# Side-chain replacements in a minibinder against a Streptomyces DsbA family protein

Target, a DsbA family protein from an unclassified Streptomyces: MSEPTPHPVVLDVWCDLQCPDCRTALDDVRALRERFGDRLDVRLRHFPLEKHRHAYAAAQAAEEAVDQGKGREFYEAVLARVEDLDKGGEEFLLRTARELGLDADEFDTALIDGRHLLIVDADQAEGKAIGVTGTPTYVIDGERLDGGKSQEGLRTRIAEIATRLIAAEPSA

Starting binder, 67 residues: QTAAELAMRIYRLLYAYLGSEDAAFEILRRLFERYRGRRRGSRREFFERMLRAAERYRERRPRRLFQ

In silico complex, binder last:
Amino acid sequence: MSEPTPHPVVLDVWCDLQCPDCRTALDDVRALRERFGDRLDVRLRHFPLEKHRHAYAAAQAAEEAVDQGKGREFYEAVLARVEDLDKGGEEFLLRTARELGLDADEFDTALIDGRHLLIVDADQAEGKAIGVTGTPTYVIDGERLDGGKSQEGLRTRIAEIATRLIAAEPSA
Amino acid sequence: QTAAELAMRIYRLLYAYLGSEDAAFEILRRLFERYRGRRRGSRREFFERMLRAAERYRERRPRRLFQ
């Protein structure tokens, strides 16, 4: 029986669900996942920006969607309609949860009782500690790559780093 | 335990994890502000929930969006 794959290359992505540039980041993440498969572990990190009125609620909602097993679907649905989040706030988040078949009563309670506040705050604090100031921000192999610029340049650079790390593995 | 005692336990866990007094204090300050804004359940119950979240933060982080 062969051993499990070596430790995957980790890509951290600090995102704000009310940030239109994070919608573009999803496309980059999809392409990178398609290219590298299980060799790339993409991790979402919350970084709600202070200027975005609904970003904090959206981050908490995404955590509840993860707990209910549809985190990816929720994140994608919200970013695809980021303008609707901007206009509708928590009502949009609840509607999205219902459309995905989530437990709407539990979802509504999660937005009220604060169960996810600390996780979001801790992610944001970690991002600030490593110099994140905007979204999306990518971190791979200790290198921080600021988003909001050409998406082609960022995807290419991330792929170069991942390729180098995979090629450097002794048992690969 | 009082809410104040729970708050201090939360602070210590965050400081141990984050390595920054400023960050741990800021998170705690925001939790107090948010508690006042929502009024769901008792203050003790709210901070008990936050303590459990702080204890679990290491175990659940980072999250895998695409797995």

The site had two parts. Helices 2 and 3 of the binder lay along the target's Ile112 to Lys128, where Leu117, Leu118 and Ile119 sat among charged residues. The binder's C-terminal tail reached the target's Asp41–Arg45 strand and nearby helices. All structures and binding effects described here were computed, and none was measured.

## Leu31Tyr

Binder Leu31, in helix 2, rested against target Leu117. Replacing it with tyrosine was predicted to be deleterious. No reliable binding pose emerged, possibly because the larger, polar-tipped ring did not fit a space that suited leucine.

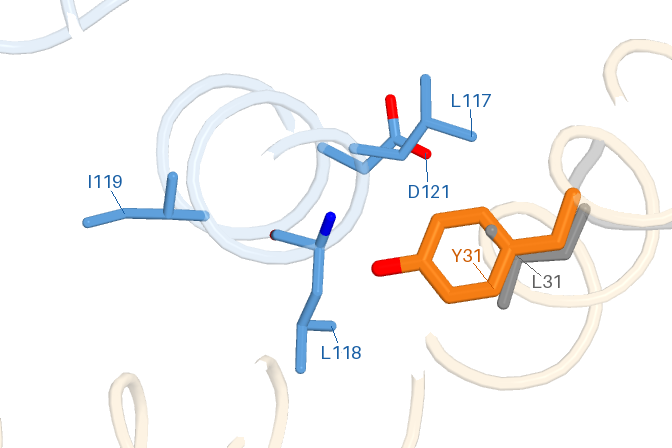
Leu31Tyr beside target Leu117, Leu118, Ile119 and Asp121, with the old side chain gray, the new one orange and target residues blue. Dashes in these pictures mark polar contacts in a single prediction; the description keeps to bonds found in a majority of the models.

## Phe46Asn

Binder Phe46 met the same target leucine, Leu117, from helix 3. With asparagine there, predicted affinity decreased sharply. The mutant could not be placed with confidence, and a small amide would probably be a poor cover for a leucine.

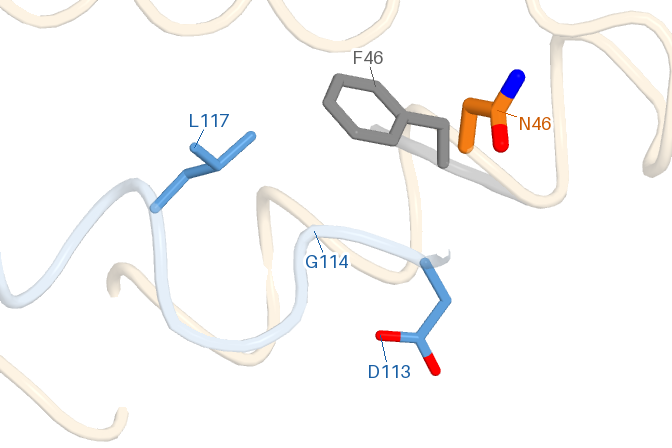
Phe46Asn laid onto the earlier pose, near target Asp113, Gly114 and Leu117.

## Ile10Pro, Tyr57Glu, Arg61Asn and Arg63Thr

Binder Ile10 grazed target Leu118, and binder Arg61 had no lasting partner. Tyr57 lay on the target's Ile119 and Ala122 and hydrogen-bonded to Asp123 and Glu126, while Arg63 paired with the target's Glu63 and Asp67.

This mutant came out far behind in the prediction, with no dependable pose. A proline in helix 1, a glutamate facing acids and lost salt bridges were all plausible causes.

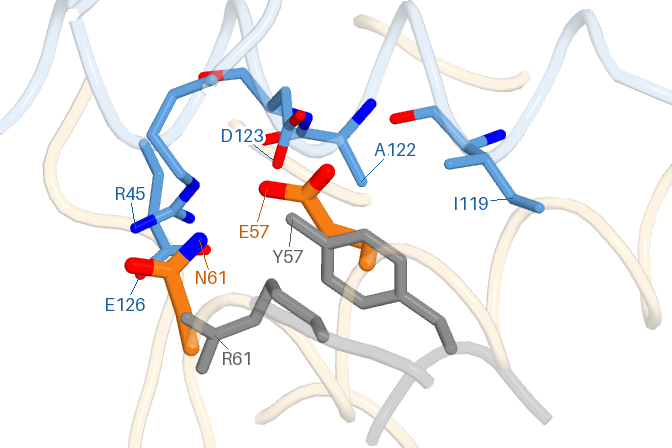
Tyr57Glu and Arg61Asn laid onto the earlier pose, with target Arg45, Ile119, Ala122, Asp123 and Glu126.

## Leu31Pro

Here proline replaced binder Leu31, the helix 2 partner of target Leu117. The mutant was inferior by the score, and its placement was uncertain. Proline probably disturbed the helix, since it lacks a backbone NH, besides removing leucine's nonpolar reach.

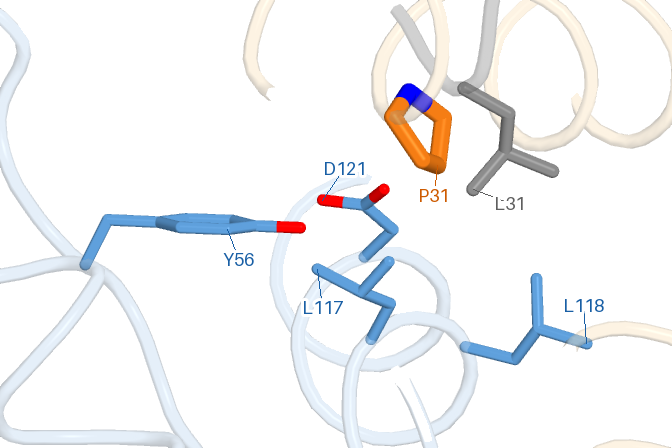
Leu31Pro near target Tyr56, Leu117, Leu118 and Asp121.

## Arg49Tyr

Binder Arg49, in helix 3, leaned on target Asp113 and Arg115. Tyrosine was predicted to be severely damaging. With no trustworthy pose the cause remained unclear, although a broad, rigid ring may have been hard to accommodate against this target loop.

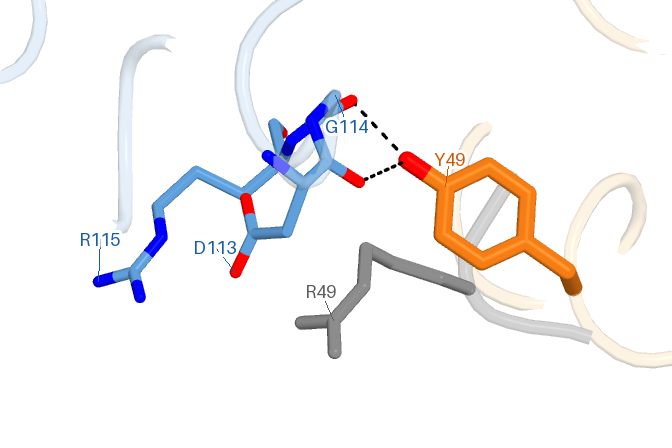
Arg49Tyr beside target Asp113, Gly114 and Arg115.

## Pro62Arg

Binder Pro62 ended helix 3 and touched target Arg43. Predicted affinity increased with arginine, making this the best design so far.

The new side chain only brushed target Asp41 and Arg43, while binder Arg60 gained contact with target Ile119. Such light contacts explained little, and freeing the backbone from proline may have mattered more.

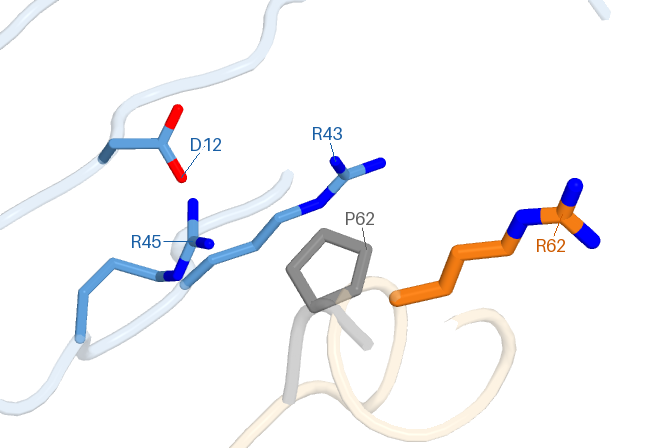
Pro62Arg with target Asp12, Arg43 and Arg45.

## Leu65Tyr

In the tail, binder Leu65 sat against target Leu44, Val66, Gly71 and Tyr75. Tyrosine was predicted to be beneficial and was carried forward.

It contacted the target's Leu26, Val42, Leu44, Arg72 and Tyr75, hydrogen-bonded to Glu76, and made a backbone-to-backbone hydrogen bond with Val42. The larger ring probably filled this mostly nonpolar pocket better and held the tail against the strand.

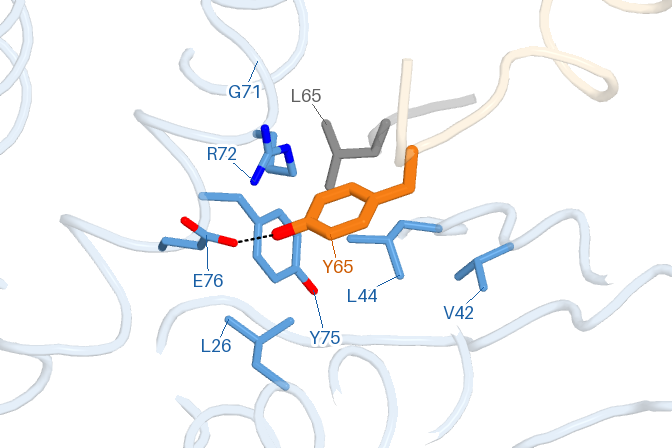
Leu65Tyr among target Leu26, Val42, Leu44, Gly71, Arg72, Tyr75 and Glu76.

## Arg34Ile, Ala53Val, Tyr57Glu and Phe66Val

Binder Arg34 touched target Tyr56 and Leu117 and paired with Asp121, and binder Ala53 touched target Leu118. Tyr57 hydrogen-bonded to the target's Arg45, Asp123 and Glu126, while Phe66 lay against its Val29, Arg30, Arg33, Val42 and Arg72.

The mutant came out behind in the prediction, and its pose shifted. Ile34 and Val53 found nonpolar contacts, but Glu57 retained only target Ile119 and Val66 of the binder had no steady partner. Losing both aromatic rings may have outweighed any gains.

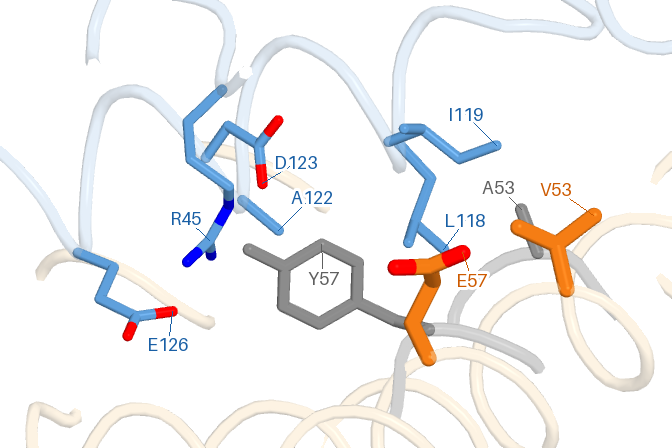
Tyr57Glu and Ala53Val with target Arg45, Leu118, Ile119, Ala122, Asp123 and Glu126.

## Ala23Glu, Arg40Glu, Arg62Glu and Arg64Leu

Binder Ala23 skimmed target Ala125, and Arg40 touched target Ile112. Binder Arg62 lay near the like-charged target Arg43, and Arg64 paired with target Asp41.

The set was predicted to be neutral and was not retained. Glu62 formed a salt bridge with target Arg43, Leu64 touched target Asp41 and Arg43, Glu23 met target Ala125, and Glu40 lost contact. Either gains and losses cancelled, or these positions mattered little.

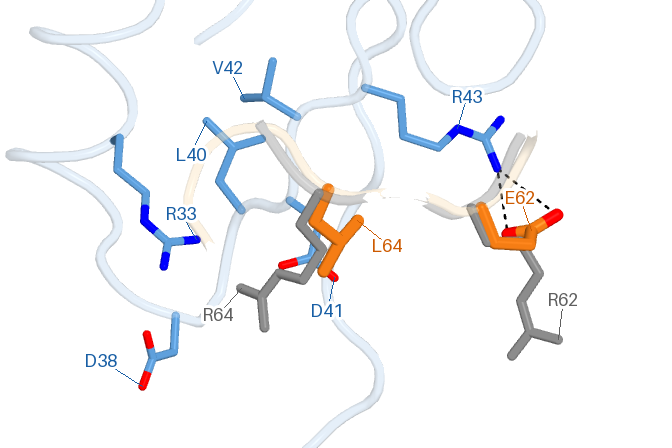
Arg64Leu and Arg62Glu near target Arg33, Asp41, Val42 and Arg43.

## Met50Gln

Binder Met50, in helix 3, pressed against target Arg115 and Leu118. The glutamine mutant was superior by the score and became the best design so far.

Gln50 hydrogen-bonded to the target backbone at Gly114 and Leu118, and binder Arg60 exchanged a salt bridge with target Asp123 for one with Asp67. Glutamine has roughly methionine's reach, so it probably occupied the same space while satisfying backbone polar groups.

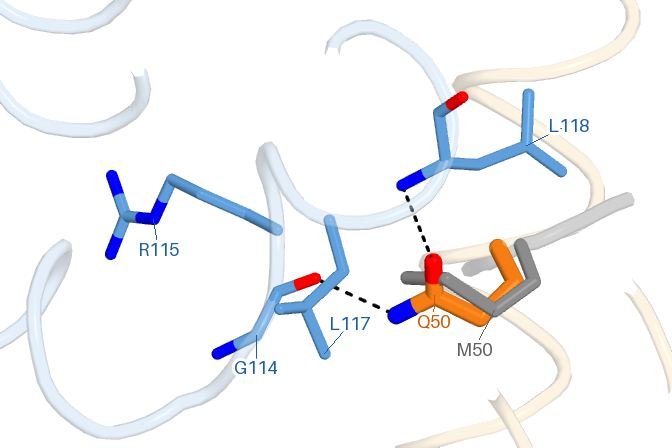
Met50Gln with target Gly114, Arg115, Leu117 and Leu118.

## Arg38Gln, Tyr57Glu, Arg62Phe and Phe66Trp

Binder Arg38 hydrogen-bonded to the backbone of target Ile112, and Arg62 touched target Arg43. Binder Tyr57 held its polar network around target Asp123, and Phe66 lay on target Val29, Arg33, Val42 and Arg72.

Predicted affinity decreased greatly. Gln38 made only glancing contacts, Phe62 and Trp66 made no stable ones, and Glu57 sat near the like-charged target Asp123. Repulsion and lost packing probably both contributed.

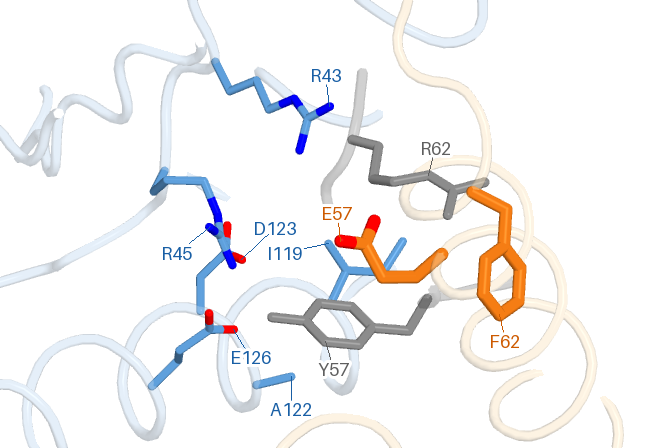
Tyr57Glu and Arg62Phe with target Arg43, Arg45, Ile119, Ala122, Asp123 and Glu126.

## Ile10Phe, Gln50Met, Arg63Asp and Phe66Leu

Binder Ile10 lightly touched target Leu118, and Gln50 bonded to the target backbone. In the tail, Arg63 paired with target Glu63, and Phe66 covered the patch around target Val29.

The mutant was far inferior by the score and had no convincing pose. It undid the favorable Met50Gln replacement, put an acid where a salt bridge to an acid had been, and removed a ring, so no single cause could be assigned.

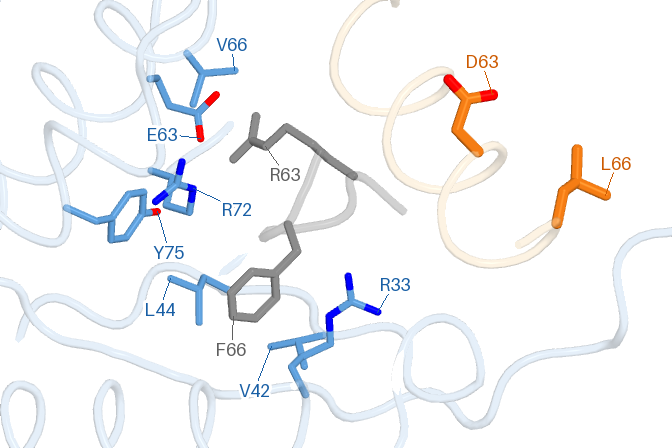
Phe66Leu and Arg63Asp laid onto the earlier pose, with target Arg33, Val42, Leu44, Glu63, Arg72 and Tyr75.

## Arg34His

Binder Arg34, in helix 2, hydrogen-bonded to target Tyr56, paired with Asp121 and touched Leu117. Histidine was predicted to be tolerated, but offered no gain, so arginine stayed. His34 kept only the contact with target Leu117, suggesting that the two polar interactions added little net benefit.

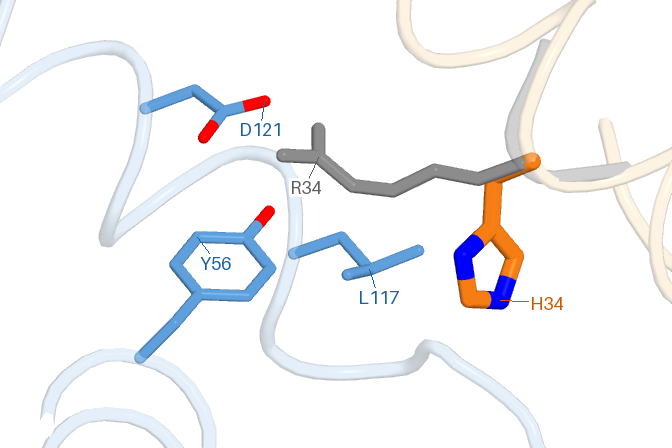
Arg34His with target Tyr56, Leu117 and Asp121.

## Arg30Ala, Gly41Gln, Arg49Ile and Arg64Gly

Binder Arg30 bonded to target Asp121 and Gln124, and binder Gly41 had no regular partner. Arg49 contacted target Asp113 and Arg115, while Arg64 paired with target Asp41.

The combination was predicted to be advantageous, and all four replacements entered the best design so far. Gln41 hydrogen-bonded to the backbone of target Asp113, as Arg49 had, and Ile49 rested on target Arg115. Ala30 and Gly64 barely reached the target, while binder Glu26 gained a salt bridge with target Lys128. Shedding positive charge near the target's basic residues may have helped, but no replacement could be credited alone.

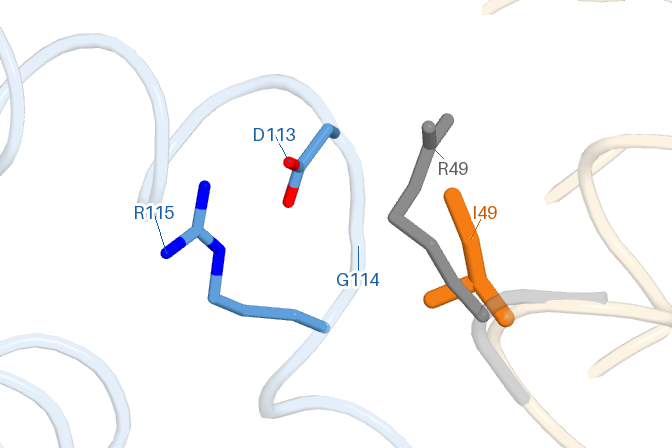
Arg49Ile beside target Asp113, Gly114 and Arg115.

## Ala23Val, Arg38Lys, Arg62Ile and Tyr65Phe

Binder Ala23 grazed target Ala125, Arg38 bonded to the backbone of target Ile112, and Arg62 touched target Arg43. Binder Tyr65 filled the pocket beside target Leu44.

Predicted affinity was essentially unchanged, and the set was left behind. Val23 touched target Ala125, Lys38 lost the hydrogen bond, and Ile62 gained a backbone hydrogen bond with target Arg43. Phe65 reproduced the tyrosine's contacts, suggesting that the ring mattered more than the hydroxyl.

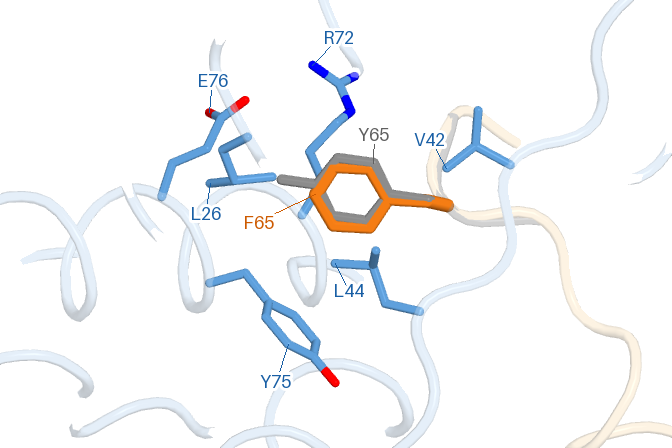
Tyr65Phe among target Leu26, Val42, Leu44, Arg72, Tyr75 and Glu76.

## Arg63Gly

Binder Arg63 formed a salt bridge with target Glu63 and lay against target Val66. Glycine was predicted to be deleterious. It only skimmed target Asp41 and Arg43, and binder Tyr65 lost contact with target Leu26. The tail probably suffered both from losing a tether and from the flexibility of two consecutive glycines.

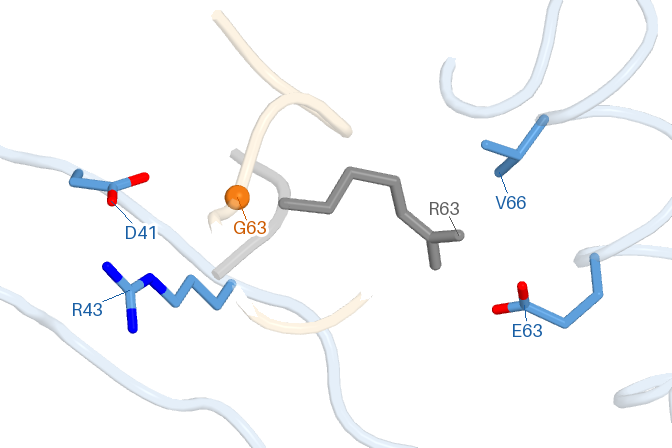
Arg63Gly with target Asp41, Arg43, Glu63 and Val66.

## Phe46Asn in the updated design

Binder Phe46 still covered target Leu117 when asparagine was tried again. The mutant came out behind in the prediction, though by less than before. This time a pose was obtained, in which Asn46 had no persistent target contact, supporting the idea that this position needed nonpolar bulk.

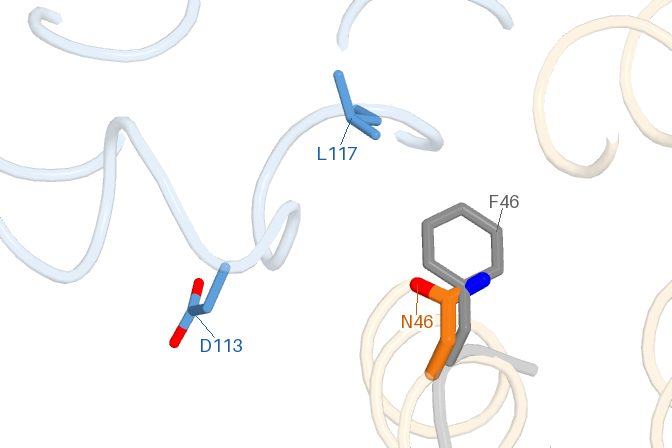
Phe46Asn near target Asp113 and Leu117.

## Leu14Lys, Glu26Tyr, Phe46Ile and Phe66Val

Binder Leu14 and Phe46 touched target Leu118 and Leu117, respectively. Binder Glu26 paired with target Lys128, and Phe66 lay on the patch around target Val29.

The set was predicted to be highly damaging, and no credible pose was found. Placing a charge beside a leucine, breaking a salt bridge and shrinking two aromatics could each have contributed.

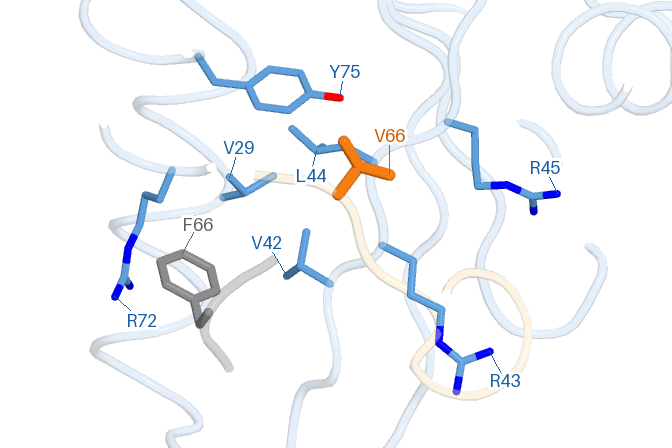
Phe66Val laid onto the earlier pose, with target Val29, Val42, Leu44, Arg72 and Tyr75.

## Arg62Asn

Binder Arg62 rested on target Arg43. Asparagine was predicted to be neutral and was not adopted. It kept that contact and added a hydrogen bond to the same residue, consistent with the earlier gain having come from removing proline.

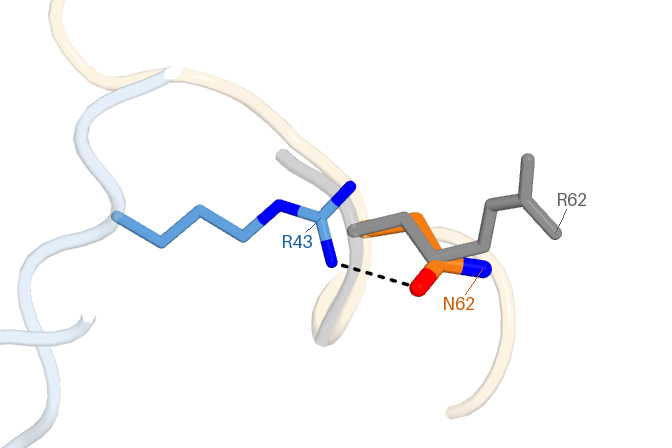
Arg62Asn beside target Arg43.

## The best design overall

The best design carried Arg30Ala, Gly41Gln, Arg49Ile, Met50Gln, Pro62Arg, Arg64Gly and Leu65Tyr. It came out far ahead of the start in the prediction, with a confidently modelled interface.

Final sequence: QTAAELAMRIYRLLYAYLGSEDAAFEILRALFERYRGRRRQSRREFFEIQLRAAERYRERRRRGYFQ

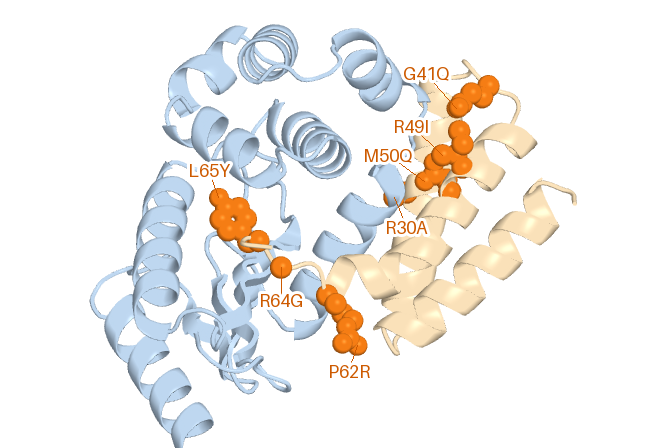
The final complex, with the target pale blue, the binder pale orange and side chains that differ from the start as orange spheres.

## What this target wants from a binder

The predictions favored nonpolar cover for target Leu117 and Leu118, supplied by binder Leu14, Leu31, Phe46, Ala53 and Ala54. Beside that patch, they favored Gln50, whose amide reached the target backbone. In the tail, they favored an aromatic ring at binder position 65, in the pocket around target Leu44 and Tyr75, and Arg63 opposite target Glu63.

Binder Tyr57 and Phe66 also appeared worth keeping. Every mutant that changed either fell behind, although neither was changed alone. Position 34 tolerated histidine, position 62 accepted several residues in place of proline, and the arginines at 30, 49 and 64 were dispensable within a combined change.

On the binder, the predictions argued against tyrosine or proline at 31, asparagine at 46, tyrosine at 49 and glycine at 63. Less directly, they argued against an acid at 57, facing target Asp123 and Glu126.